# An antibody Fv against a bacterial L-dopachrome isomerase

The antibody covered a patch of bacterial L-dopachrome isomerase where the N-terminus, a stretch of helix and loop, and the C-terminal loop came together. This surface offered aromatic rings, a proline, charged side chains and exposed backbone.

Target sequence: MPFIKVQTNQKVKKEEELLKKLSAEMAEQLGKPESYIMTALEAELKMTFGGSTEKTAFIEVKSIGLKQSMTEELSQFICEFMEKELEIEQDRIYIEFADAPGAMWGWDGGTF

Starting antibody: VH: EVTLKESGPALVKPTQTLTLTCTFSGFSLSTAGYIDGWIRQPPGKALEWLANIQWSDRKDYNPSLKNRLTISKDTSKNQVVLTMTNMDPVDTATYYCAREEGFGLDVWGQGTMVTVSS VL: DIQMTQSPSSLSASVGDRVTITCLASEDVGDLVAWYQQKPGKAPKLLIYANHRLHSGVPSRFSGSGSGTDYTLTISSLQPEDFATYYCQQNDYQAWTFGGGTKVEIK

Residues are numbered sequentially along each chain, not by an antibody scheme. All structures and changes in binding were predicted, not measured.

At the start, heavy-chain Phe103 lay against target Met1, Tyr36, Trp107 and Phe112. Other heavy-chain residues met target Pro33 and Glu34, while the light chain reached target Lys32, Lys67 and the C-terminal loop. Each candidate was made from the best design so far, the incumbent, and compared with it.

## Around target Tyr36 and the C-terminal loop

Adding arginine in place of heavy-chain Gln54 and glutamine in place of light-chain Asp92 was predicted to make binding much weaker. Gln54, in CDR-H2, had rested on target Pro33 and hydrogen-bonded to the backbone of target Glu34. Asp92, in CDR-L3, had formed a salt bridge with target Lys32. Both swaps made the antibody more positive, but the candidate could not be placed reliably, and neither could be blamed alone.

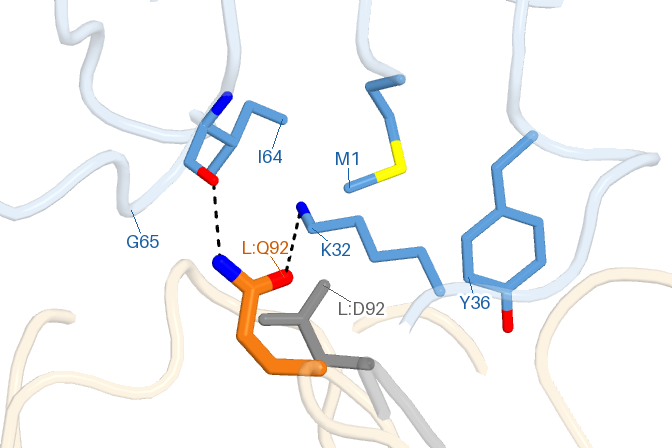
Glutamine (orange) in place of light-chain Asp92 (gray), with target Met1, Lys32, Tyr36 and Ile64 in blue. In every panel, a dashed line is a polar contact in that particular model; the description keeps to bonds found in a majority of the models.

Carrying leucine in place of light-chain Asn51, the antibody was expected to bind far less readily. This CDR-L2 asparagine had only grazed target Phe112, and no dependable complex emerged, so the contacts did not explain the loss. Asparagine tolerates backbone turns that leucine adopts poorly, so the loop's shape may have suffered.

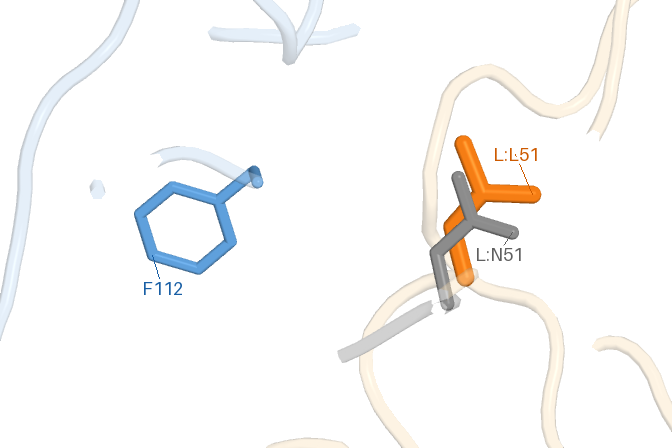
Leucine in place of light-chain Asn51, beside target Phe112.

With the incumbent as the baseline, asparagine in place of heavy-chain Glu100 and phenylalanine in place of light-chain Arg53 sharply lowered predicted affinity. Glu100, in CDR-H3, had hydrogen-bonded to target Tyr36. Arg53, in CDR-L2, had lain on target Trp107 and bonded to the backbone there and at Asp108. A phenylalanine side chain cannot donate such bonds, although the paired swaps and an uncertain binding mode left the cause open.

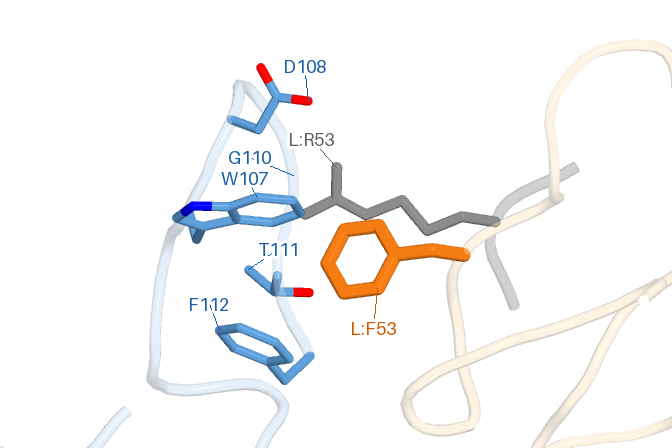
Phenylalanine in place of light-chain Arg53, with target Trp107, Asp108 and Gly110.

Calculations indicated that tyrosine in place of light-chain Asn51 disfavored complex formation. Tyrosine pressed against target Phe112 and hydrogen-bonded to its backbone, but light-chain Asp31 lost its packing against target Gly102. Together with the leucine result, this suggested that a small polar residue suited the position, even when a larger one touched more of the target.

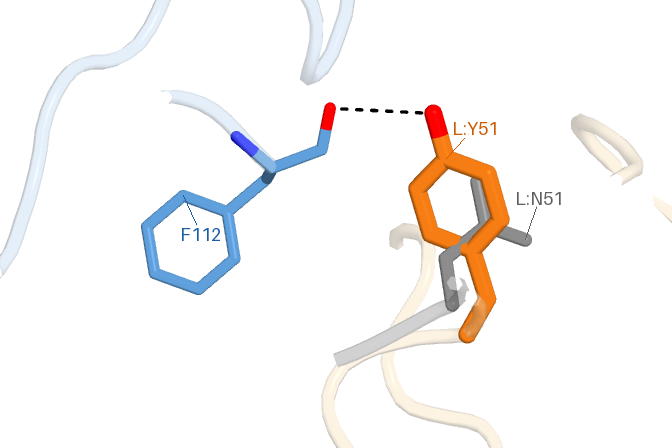
Tyrosine in place of light-chain Asn51, beside target Phe112.

With asparagine in place of light-chain Leu32 and methionine in place of light-chain Asn91, predicted binding was roughly maintained. In CDR-L1, the new asparagine kept leucine's contact with target Met1 but lost Tyr36 and Phe112. In CDR-L3, position 91 still bonded to target Tyr36 through its own backbone. Elsewhere, heavy-chain Arg58 gained a salt bridge with target Glu28 and heavy-chain Glu100 settled against target Tyr36, perhaps compensating. Neither swap was kept.

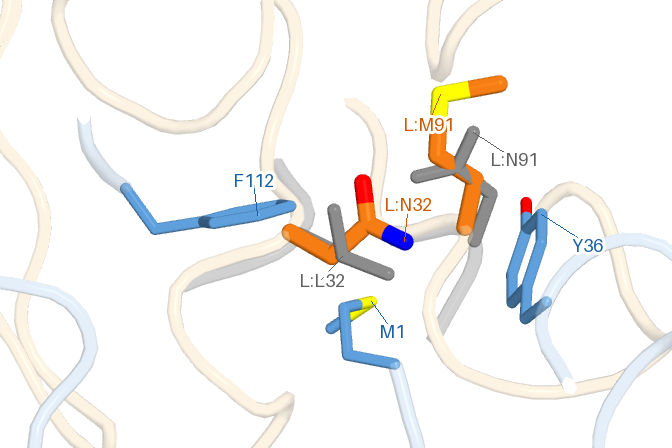
Asparagine in place of light-chain Leu32 and methionine in place of light-chain Asn91, with target Met1, Tyr36 and Phe112.

## The heavy chain along target Pro33 to Tyr36

Introducing asparagine in place of heavy-chain Ser56 was predicted to make little difference to binding. The CDR-H2 serine had merely brushed target Glu34, whereas asparagine hydrogen-bonded to it. Polar groups give up bonds to water when they pair, which may explain why the new bond brought no clear gain. Serine stayed.

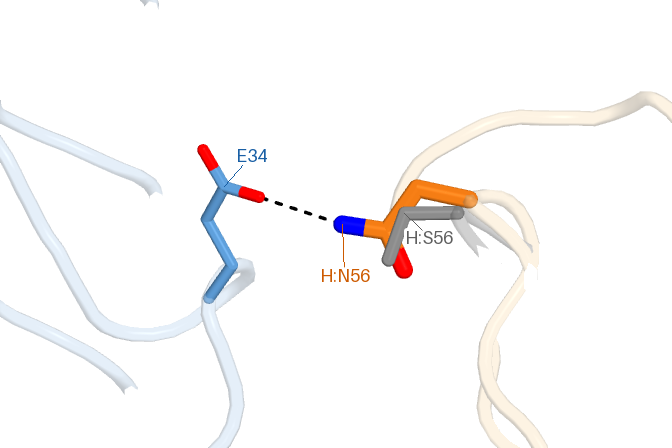
Asparagine in place of heavy-chain Ser56, beside target Glu34.

Given phenylalanine in place of heavy-chain Ile35, the antibody was expected to bind much less readily. The CDR-H1 isoleucine had sat against target Pro33, and the candidate had no trustworthy placement. Since both side chains are hydrophobic, shape was the likelier problem: a broad, rigid ring may not have fitted the space that isoleucine filled.

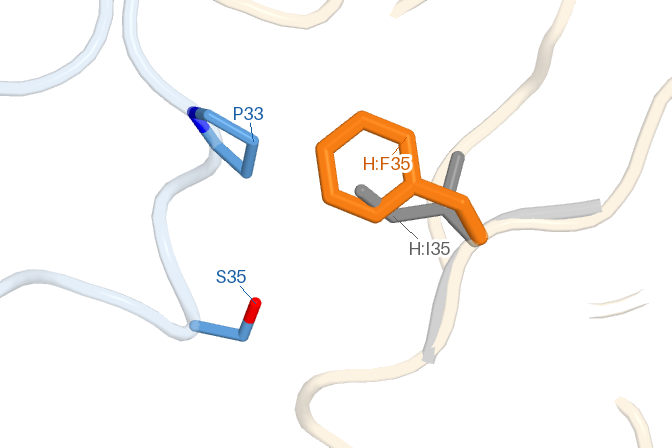
Phenylalanine in place of heavy-chain Ile35, laid onto the earlier design's pose, with target Pro33 and Ser35.

Relative to the incumbent, aspartate in place of heavy-chain Glu100 greatly lowered computed affinity. The swap preserved the charge but shortened the side chain by one carbon, possibly putting the hydrogen bond to target Tyr36 out of reach. The modelled complex was too uncertain to confirm this, though the similarly short asparagine had also been part of a much poorer candidate.

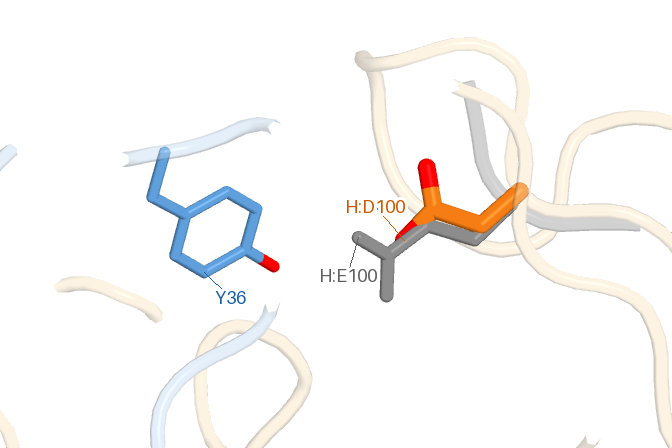
Aspartate in place of heavy-chain Glu100, laid onto the earlier design's pose, with target Tyr36.

The calculations indicated that glutamate in place of heavy-chain Gln54 favored complex formation, and this candidate became the incumbent. Glutamate kept the contact with target Pro33 and the bond to the Glu34 backbone, while adding packing against Glu34 and bonds to the backbone and side chain of target Ser35. Nearby, heavy-chain Ser56 bonded to target Glu34, and heavy-chain Arg58 met target Ala27 and formed a salt bridge with Glu28. The first turn of a helix exposes backbone NH groups, which plausibly suited a negatively charged acceptor.

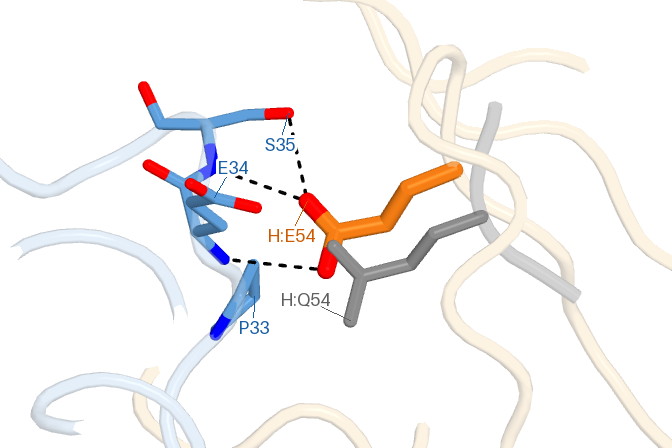
Glutamate in place of heavy-chain Gln54, with target Pro33, Glu34 and Ser35.

## The light chain at target Phe112 and Lys32

With phenylalanine in place of light-chain Ala50, modelled binding was greatly reduced. The CDR-L2 alanine had touched target Phe112. The ring reached target Trp107 too, and heavy-chain Ile35 gained contact with target Tyr36. However, light-chain Tyr49 lost target Trp107, light-chain His52 lost its bond to the target Thr111 backbone, and light-chain Gln94 left target Pro33. The added bulk apparently displaced well-seated residues.

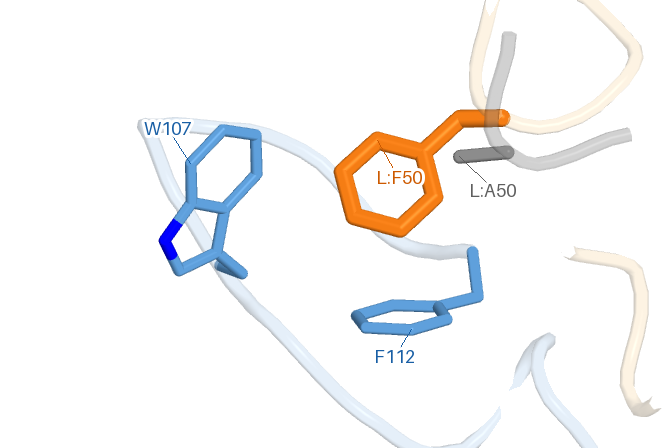
Phenylalanine in place of light-chain Ala50, with target Trp107 and Phe112.

Adding leucine in place of light-chain Asp92 and phenylalanine in place of light-chain Tyr93 was predicted to leave binding about the same. Leucine traded the salt bridge for packing against target Lys32 and Ile64. Phenylalanine, lacking a hydroxyl, lost the hydrogen bond to target Lys67 and leaned on Lys32. Light-chain Asp31 also lost its bond to target Gly102, and light-chain His52 its contact with target Phe112. New packing may have balanced these losses, and the incumbent stood.

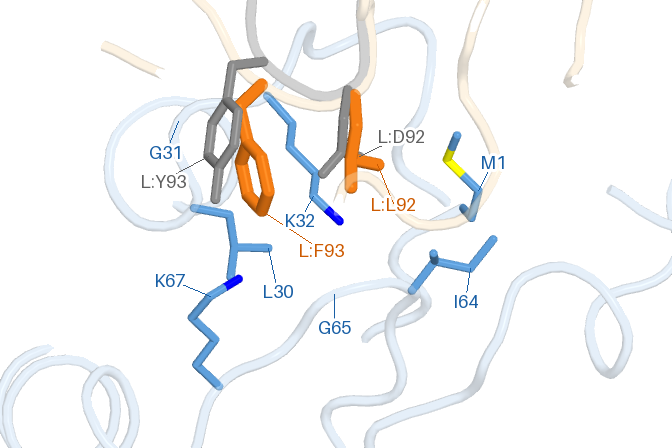
Leucine in place of light-chain Asp92 and phenylalanine in place of light-chain Tyr93, with target Lys32, Ile64 and Lys67.

Bearing phenylalanine in place of light-chain Gln94, the antibody was expected to bind more readily, and the swap was carried forward. Both residues made a backbone-to-backbone bond from CDR-L3 to target Gly31 and rested on Pro33. Aromatic rings pair well with proline, so the same contact may have become more favorable. Heavy-chain Arg58 also gained packing against target Glu28. The improvement came even though heavy-chain Glu54 neared the like-charged target Glu34 and lost its bond to the target Ser35 side chain, while heavy-chain Ser56 lost its bond to target Glu34.

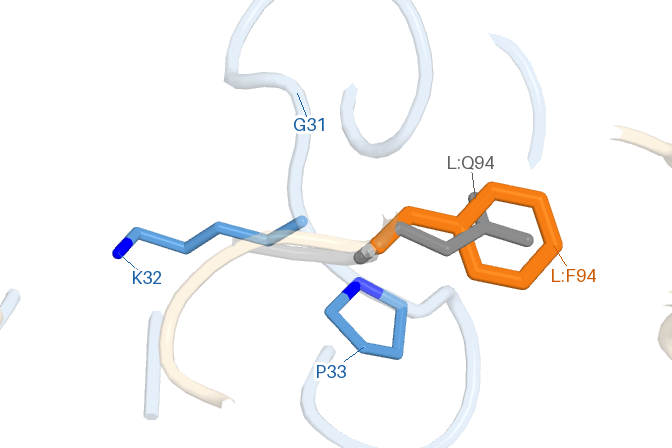
Phenylalanine in place of light-chain Gln94, with target Gly31, Lys32 and Pro33.

Against this new incumbent, leucine in place of light-chain Asp92 alone kept predicted affinity near baseline and was not retained. Packing against target Lys32 replaced the salt bridge, plausibly using lysine's long hydrocarbon stem. Heavy-chain Glu54 and Ser56 regained their lost bonds, the like-charge contact disappeared, and heavy-chain Ile35 met target Ser35. Meanwhile, heavy-chain Arg58 lost bonds to the backbone of target Ala27 and Lys32. The salt bridge thus appeared replaceable.

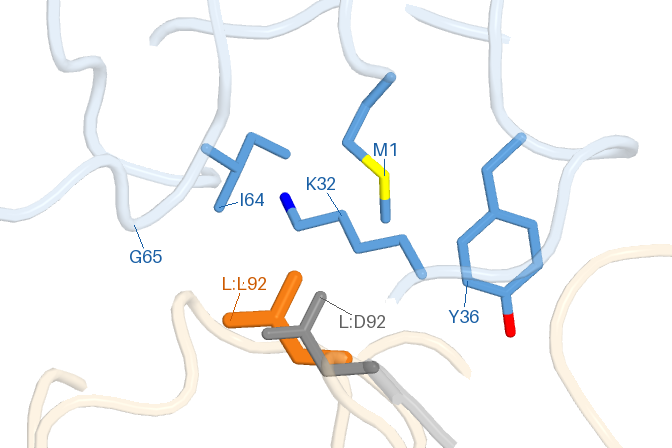
Leucine in place of light-chain Asp92, with target Met1, Lys32, Tyr36 and Ile64.

By calculation, tryptophan in place of light-chain Asp92 disfavored complex formation. It gave up the salt bridge, spread across target Met1, Lys32, Ile64 and Gly65, and bonded to Lys32 through its own backbone. The heavy-chain contacts shifted just as they had with leucine, which pointed to tryptophan itself. Its bulk may have crowded the site or buried polar groups.

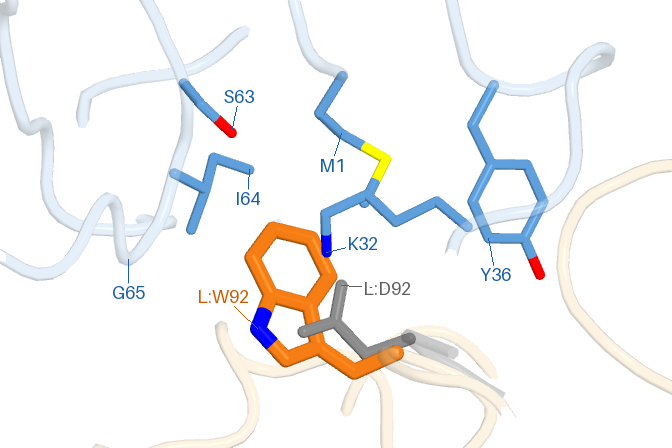
Tryptophan in place of light-chain Asp92, with target Met1, Lys32, Ile64 and Gly65.

## Beside target Trp107 and Glu28

With lysine in place of heavy-chain Gly102 and glycine in place of light-chain Asp31, predicted binding was enhanced, and both swaps entered the incumbent. In CDR-H3, lysine lay against target Trp107, which glycine had hardly reached. In CDR-L1, removing aspartate sacrificed packing and a hydrogen bond at target Gly102 and left only a faint touch on target Phe112. Light-chain His52 also lost its packing against Phe112. Lysine's long, positively charged side chain may have suited the tryptophan ring, but neither swap was tested alone.

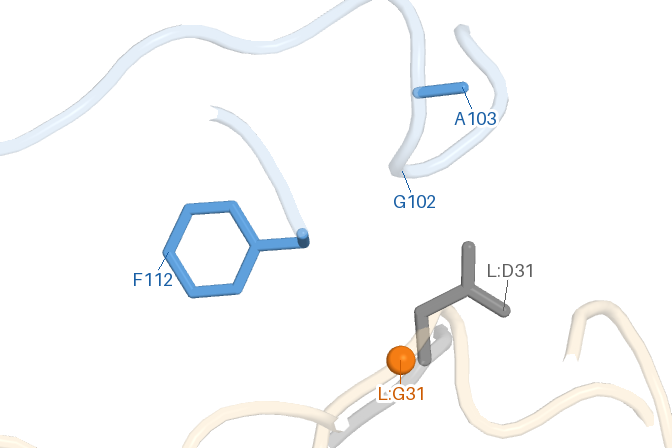
Glycine in place of light-chain Asp31, with target Gly102, Ala103 and Phe112.

Putting histidine in place of heavy-chain Arg58 was expected to make no appreciable difference to binding. In CDR-H2, histidine still covered target Ala27 and Glu28, but a hydrogen bond replaced the Glu28 salt bridge, and the bonds to the target backbone at Ala27 and Lys32 vanished. Heavy-chain Glu54 gained packing against target Pro33 and Glu34 and a bond to the Ser35 backbone, possibly making up the difference. Arginine stayed.

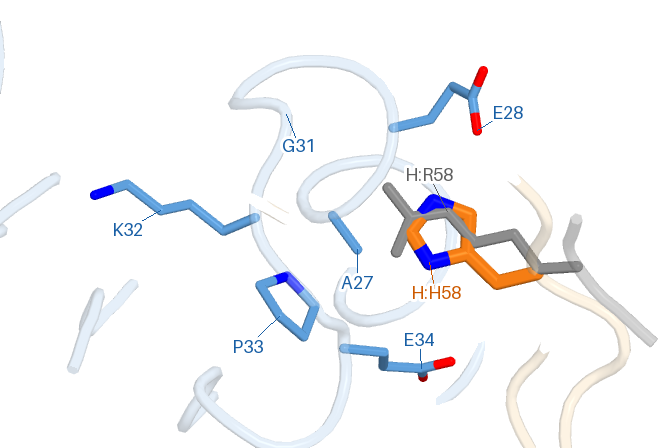
Histidine in place of heavy-chain Arg58, with target Ala27, Glu28 and Lys32.

## The interface as a whole

The best design carried heavy-chain Glu54 and Lys102 with light-chain Gly31 and Phe94. Its interface was modelled with confidence, and it was predicted to bind far better than the starting antibody.

Final antibody: VH: EVTLKESGPALVKPTQTLTLTCTFSGFSLSTAGYIDGWIRQPPGKALEWLANIEWSDRKDYNPSLKNRLTISKDTSKNQVVLTMTNMDPVDTATYYCAREEKFGLDVWGQGTMVTVSS VL: DIQMTQSPSSLSASVGDRVTITCLASEDVGGLVAWYQQKPGKAPKLLIYANHRLHSGVPSRFSGSGSGTDYTLTISSLQPEDFATYYCQQNDYFAWTFGGGTKVEIK

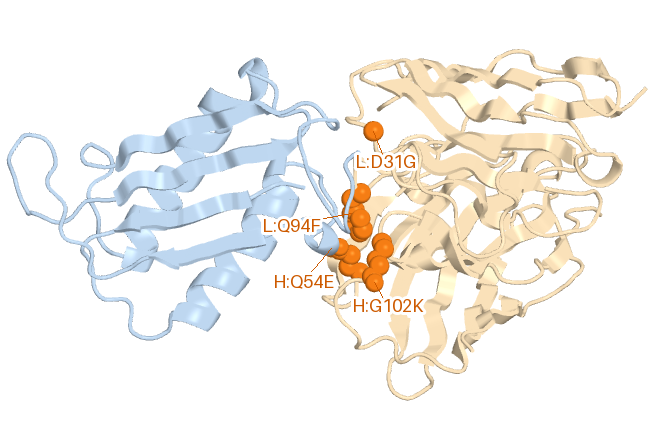
The final complex, with the target pale blue, the antibody pale orange and the side chains that differ from the start as orange spheres.

Along the target's Pro33 to Tyr36 stretch, the predictions favored isoleucine at heavy-chain 35 and an aromatic ring at light-chain 94 against the proline, a carboxylate at heavy-chain 54 facing the helix backbone, and glutamate's full reach at heavy-chain 100. Heavy-chain Phe103, never varied, linked this region to the target's C-terminal loop.

Around target Trp107 and Phe112, they favored a small residue at light-chain 50 and a small polar one at light-chain 51. Lysine at heavy-chain 102, glycine at light-chain 31 and the backbone-bonding arginine at light-chain 53 were supported only by paired swaps.

The predictions tolerated asparagine at heavy-chain 56, histidine at heavy-chain 58 and leucine at light-chain 92. They argued against shortening heavy-chain Glu100 and against large rings at heavy-chain 35 or light-chain 50, 51 and 92. Overall, they favored side chains that fitted their surroundings over those that simply touched more of the target.